# Fitting an antibody to ribosomal protein uS17

One lysine on a strand of the bacterial small ribosomal subunit protein uS17 offers a binder its backbone, its hydrocarbon stem and its charged tip. Our starting antibody Fv gathers its light-chain loops around it. All structures and outcomes here are computed predictions, untested by experiment.

Target: MSKKILKGKVVSAKMQKTVVVAVELPKKHPIYGKMVKNTRRFKARIDNPIKEGDEVVIEECRPLSKEVTWIVTENLSEGKK

Starting design: VH: QVQLQESGPGLVKPSETLSLTCTVSGFSVNNYKLHWVRQAPGKGLEWLGVIDYSGNTNYNTPFTSRLTISVDTSKNQFSLKLSSVTAADTAVYYCARSKAGNFKHWGQGTLVTVSS VL: EIVLTQSPDFQSVTPKEKVTITCRASQSVYSALHWYQQKPDQSPKLLIKHADYRQSGIPSRFSGSGSGTDFTLTINSLEAEDAATYYCQQGLEYPITFGQGTKLEIK

Numbering is sequential along each chain. Binder residues carry VH or VL; all others belong to the target. Each candidate is built on, and compared with, the best design so far: the incumbent.

## The acidic patch and its surroundings

Q: VH Lys33 forms a salt bridge with Glu59, VL His50 hydrogen-bonds to Glu74 and the Lys7 backbone, and VL Tyr53 to Glu55. Does a candidate with VH K33F, VL H50Y and VL Y53M hold on more tightly?

A: Seemingly not; its predicted grip loosens. No reliable pose emerges. Lost polar pairings may be responsible, but no single edit can be blamed.

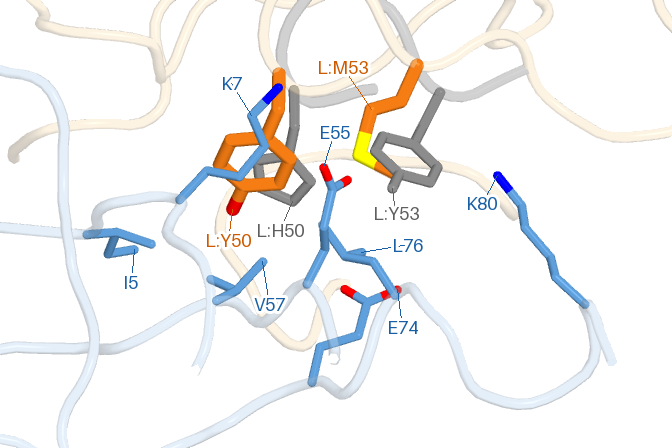
VL H50Y and Y53M near Lys7, Glu55 and Glu74, with old side chains gray, new ones orange and target residues blue. In every panel, a dashed line is a polar contact in that particular model; the text goes by what most predictions agree on, which may be fewer bonds.

Q: VH Ala100, in CDR-H3, grazes Ile5, Val57, Thr73 and Glu74. True or false: VH A100S weakens binding.

A: False; predicted binding strengthens, and the edit is kept. Serine hydrogen-bonds to Thr73 and Glu74, apparently supplying a polar partner with little added bulk.

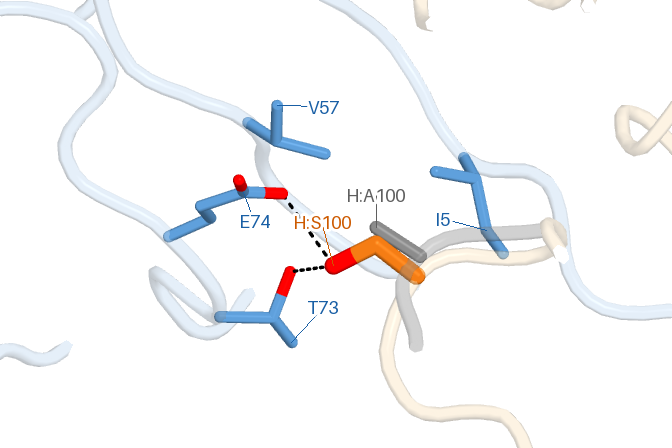
VH A100S beside Ile5, Val57, Thr73 and Glu74.

Q: VH Asn31, in CDR-H1, has no lasting target contact. Claim: VH N31Q and the incumbent bind about equally. True or false?

A: True, as modelled. Glutamine finds no partner either, and the incumbent stays.

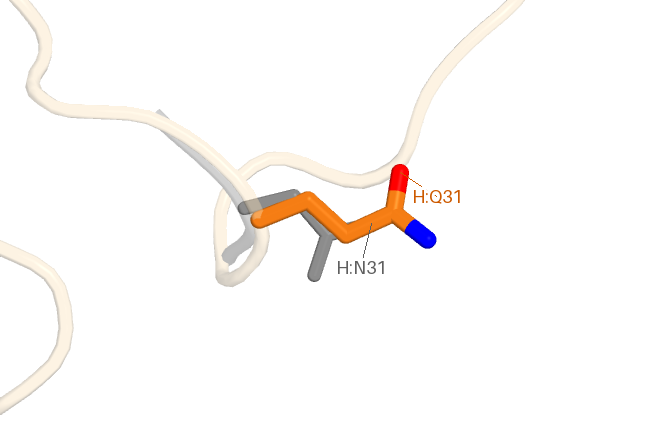
VH N31Q, with no target residue close enough to draw.

Q: VL Ala32, in CDR-L1, brushes Ile5. Is binding diminished by VL A32W?

A: Yes, greatly, in the prediction. The pose is uncertain, but tryptophan probably needs more room than this spot offers.

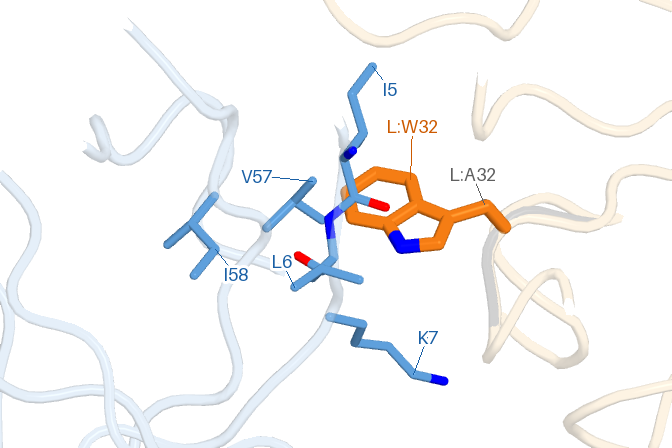
VL A32W laid onto the earlier pose, near Ile5, Lys7 and Val57.

## The N-terminal stretch and neighbouring strands

Q: VL Leu92, in CDR-L3, rests against Lys4. If I introduce VL L92Y, does binding go down?

A: No, it is predicted to go up, and this candidate becomes the incumbent. Tyrosine covers Leu6 as well as Lys4, while its backbone hydrogen-bonds to that of Ile5. The broad ring may seat the loop against the target strand.

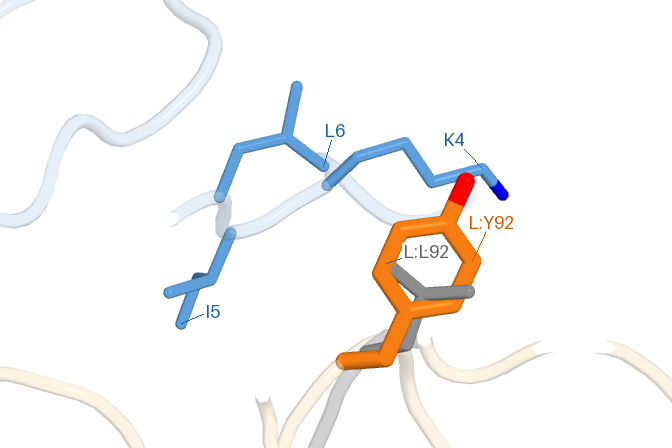
VL L92Y alongside Lys4, Ile5 and Leu6.

Q: VH Lys33 pairs with Glu59. Could you check whether VH K33Q makes a better binder than the incumbent?

A: It makes a poorer one, as computed. Glutamine hardly reaches Glu59, and packing disappears between VH Ser100 and Val57 and between VL Tyr92 and Leu6. The positive charge likely helps anchor the interface.

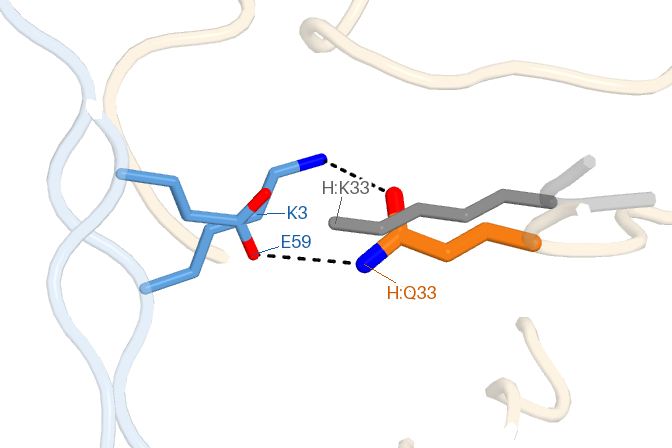
VH K33Q near Lys3 and Glu59.

Q: VH Ser100 bonds to Thr73 and Glu74, VL Gly91 skims Ile5, and VL Glu93 forms a salt bridge with Lys4. Do VH S100W, VL G91M and VL E93Y together tighten the hold?

A: Seemingly not; the modelled grip loosens sharply, leaving no dependable pose. Crowding and lost polar bonds are both plausible causes.

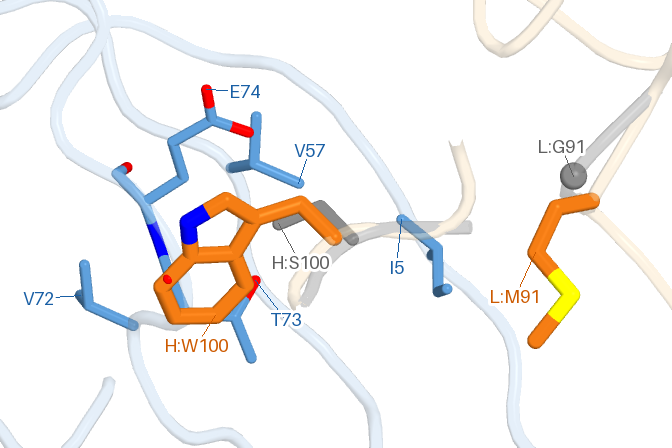
VH S100W and VL G91M laid onto the earlier pose, near Ile5, Val57, Thr73 and Glu74.

Q: VL Ala32 still lightly touches Ile5. True or false: VL A32R weakens binding.

A: True; predicted binding is far weaker, with no trustworthy pose. Arginine and tryptophan differ chemically but are both large, which suggests a size limit.

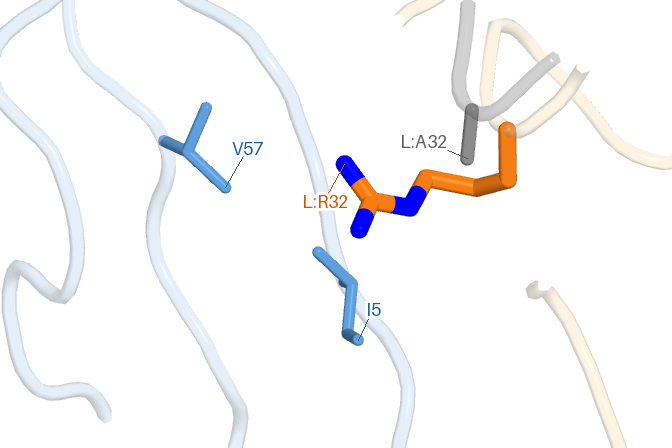
VL A32R near Ile5 and Val57.

Q: VL Tyr94 lies against Ser2 and shares a backbone hydrogen bond with it. Claim: VL Y94L leaves binding about equal. True or false?

A: False; the candidate is expected to bind better and is carried forward. Leucine keeps the hydrogen bond but loses the packing, so the contacts do not explain the gain.

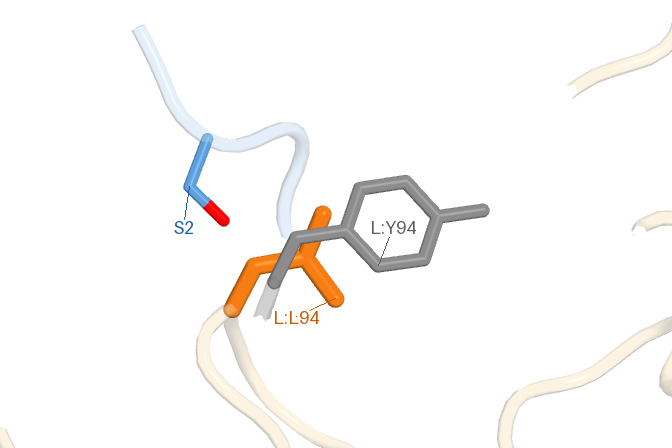
VL Y94L beside Ser2.

## Around Lys7 and the rim

Q: VL Tyr30 contacts Leu6, Leu25 and Pro26, VL Ser31 leans on Lys7, and VH Lys104 has no regular partner. Is binding diminished by VH K104D, VL Y30V and VL S31A together?

A: No, it is computed to be about the same, and the incumbent stays. Valine keeps Leu6 and Leu25, alanine keeps Lys7, and VL His50 gains a hydrogen bond to Glu74. The essential packing seems to survive without Pro26.

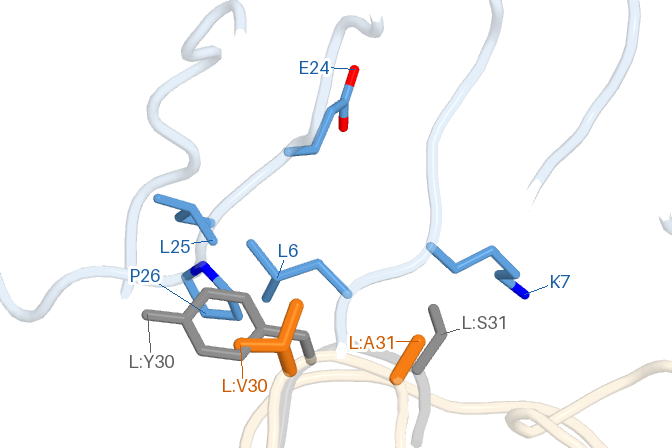
VL Y30V and S31A near Leu6, Lys7, Leu25 and Pro26.

Q: If I introduce only VL S31A, where serine meets Lys7, does binding go down?

A: No, predicted binding holds steady, and the edit is not adopted. Alanine also rests on Lys7, so the hydroxyl appears dispensable.

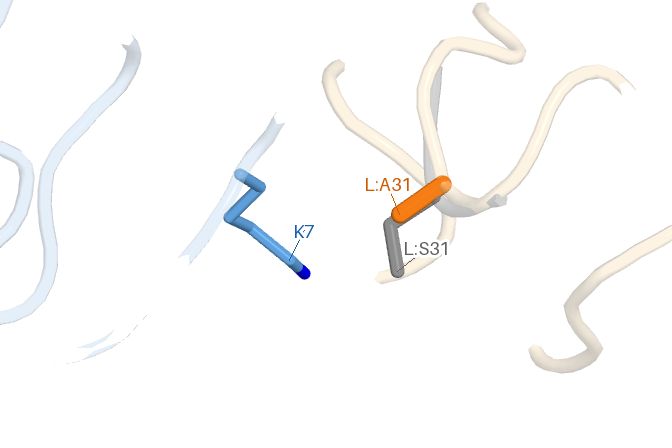
VL S31A beside Lys7.

Q: VH Asn31 still makes no persistent contact. Does VH N31Q give a better binder than the present incumbent?

A: No, they are on par in the model, and asparagine stays. The position is probably too remote for a longer amide to matter.

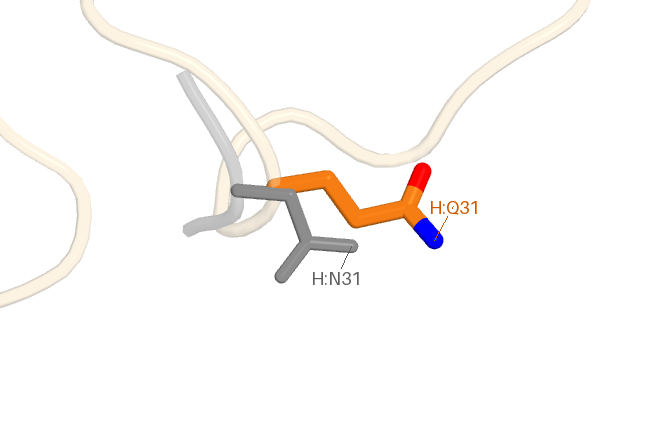
VH N31Q, with no target residue in drawing range.

Q: VL Asp52, in CDR-L2, forms a salt bridge with Lys7. Does the VL D52G candidate hold on more tightly?

A: Seemingly not; its predicted grip stays similar, and aspartate remains. The bridge vanishes, as do the hydrogen bonds from VL His50 to Lys7 and VL Tyr53 to Glu55, and VL Tyr30's contact with Pro26. The contacts leave this tolerance unexplained.

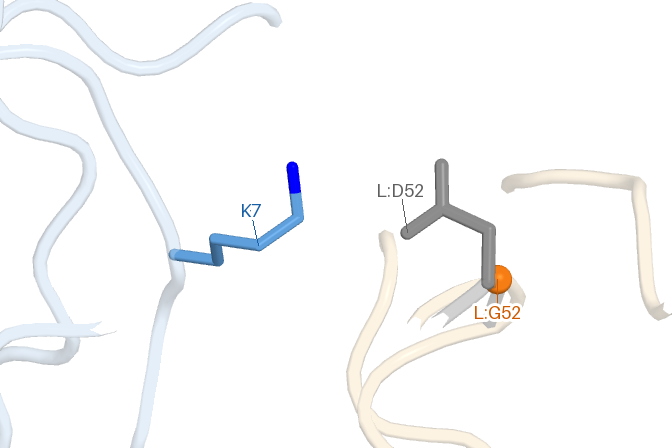
VL D52G beside Lys7.

## The hydrophobic residues and their flanks

Q: VL Tyr30 spans Leu6, Leu25 and Pro26. True or false: VL Y30L makes a weaker binder.

A: True, a far weaker one by prediction. Leucine retains only Pro26, and VL Tyr92 loses both Leu6 and its backbone bond to Ile5. Since valine is tolerated here alongside other edits, fitting against Leu6 and Leu25 probably matters more than having a ring.

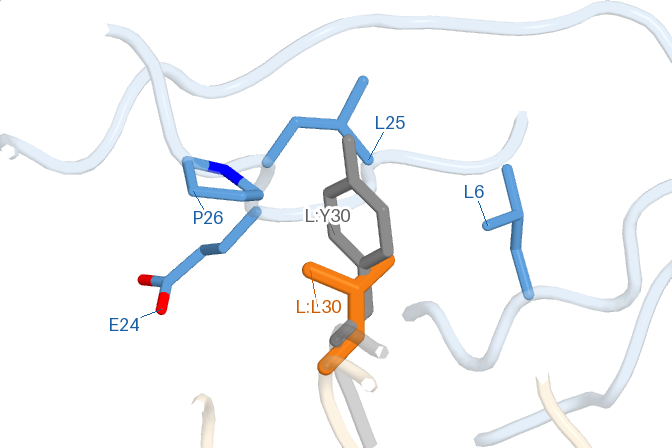
VL Y30L near Leu6, Leu25 and Pro26.

Q: VH Lys99 grazes Glu59 and Thr73, VH Gly101 brushes Ile5, and VL Ser31 meets Lys7. Claim: combining VH K99I, VH G101N and VL S31A leaves binding about equal. True or false?

A: False; modelled binding improves, and all three edits are kept. Isoleucine settles against Glu74, asparagine against Ile5 and alanine against Lys7, while VL His50 gains a hydrogen bond to Glu74. VL S31A alone changes little, so closer CDR-H3 packing is the likely cause, though neither VH edit is isolated.

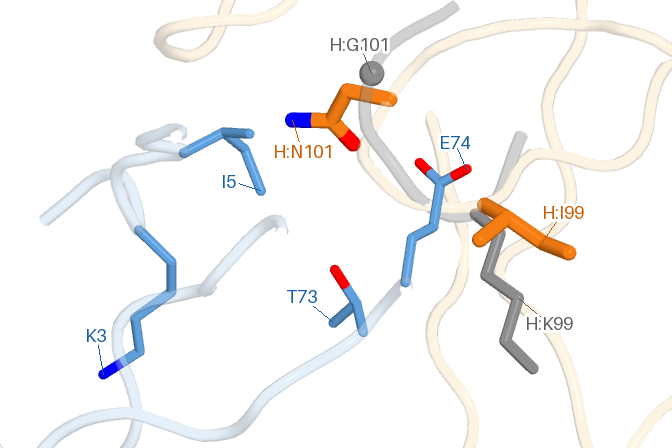
VH K99I and G101N near Ile5, Thr73 and Glu74.

Q: VH Lys33 pairs with Glu59, VL Tyr53 contacts Glu55, Leu76 and Lys80, and VL Tyr92 lines Lys4 through Leu6. Is binding diminished by VH K33E, VL Y53M and VL Y92D together?

A: Yes, predicted binding falls steeply. The antibody takes a different pose, with methionine on Ile71, glutamate just reaching Gln16 and aspartate skimming Leu64. Repulsion from Glu59 and the loss of both rings may all contribute.

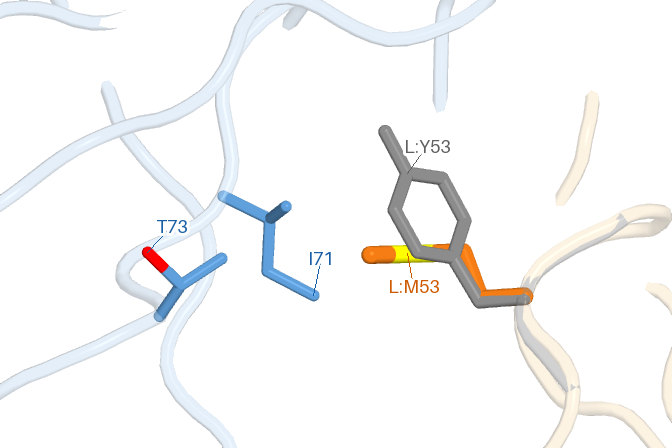
VL Y53M near Ile71 and Thr73, with the old binder laid onto the new pose.

Q: VL Tyr30 covers Leu6 and Leu25, VL Tyr53 bonds to Glu55, and VL Glu93 pairs with Lys4. If I introduce VL Y30R, Y53P and E93D, does binding go down?

A: Yes, it drops heavily in the model, and no clear pose remains. Charge against leucines, a constrained backbone and a shorter acid are all suspects.

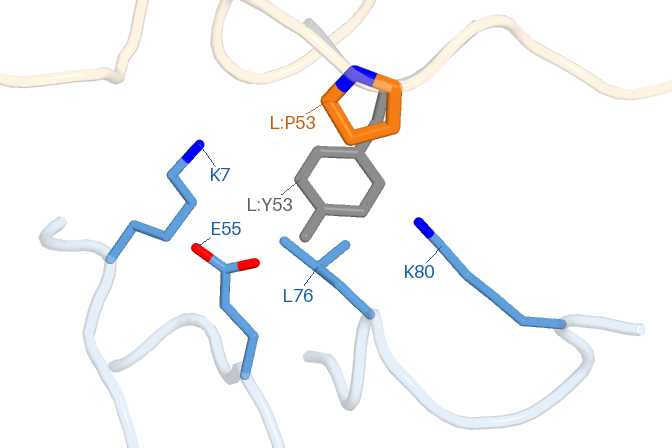
VL Y53P laid onto the earlier pose, near Lys7, Glu55, Leu76 and Lys80.

Q: VL Tyr92 lies across Lys4 and Leu6 and bonds to the Ile5 backbone. Is the VL Y92L candidate a better binder than the incumbent?

A: No, it is predicted to be poorer. Leucine keeps Lys4 and the backbone bond but loses Leu6, and VL Glu93 stops packing against Lys4. Tyrosine's advantage therefore seems to involve its wider packing.

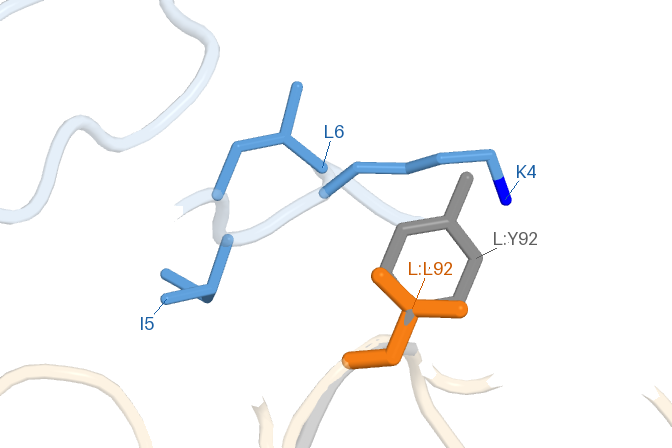
VL Y92L alongside Lys4, Ile5 and Leu6.

## The whole interface

The best design carries VH K99I, A100S and G101N with VL S31A, L92Y and Y94L, and is predicted to bind far better than the start.

Final design: VH: QVQLQESGPGLVKPSETLSLTCTVSGFSVNNYKLHWVRQAPGKGLEWLGVIDYSGNTNYNTPFTSRLTISVDTSKNQFSLKLSSVTAADTAVYYCARSISNNFKHWGQGTLVTVSS VL: EIVLTQSPDFQSVTPKEKVTITCRASQSVYAALHWYQQKPDQSPKLLIKHADYRQSGIPSRFSGSGSGTDFTLTINSLEAEDAATYYCQQGYELPITFGQGTKLEIK

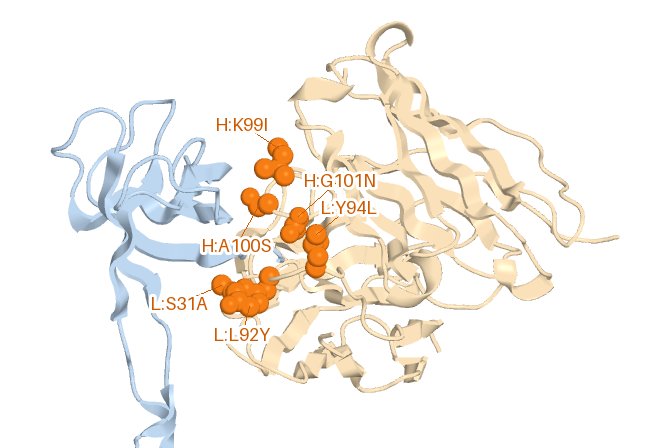
The final complex, with the target pale blue, the binder pale orange and side chains that differ from the start as orange spheres.

Against the target's acidic residues, the predictions favor a positive charge at VH 33 for Glu59 and a small hydroxyl at VH 100 for Thr73 and Glu74, flanked by VH Ile99 and Asn101 together. Along the N-terminal stretch, they favor tyrosine at VL 92, leucine over tyrosine at VL 94, and a VL 30 side chain that fits Leu6 and Leu25.

VL His50, Tyr53 and Glu93 are sensible to retain, although they are only tested in combinations. VL Ser31's hydroxyl and VL Asp52's salt bridge appear optional. The predictions argue against bulk at VL 32, leucine at VL 30 and removing the positive charge at VH 33.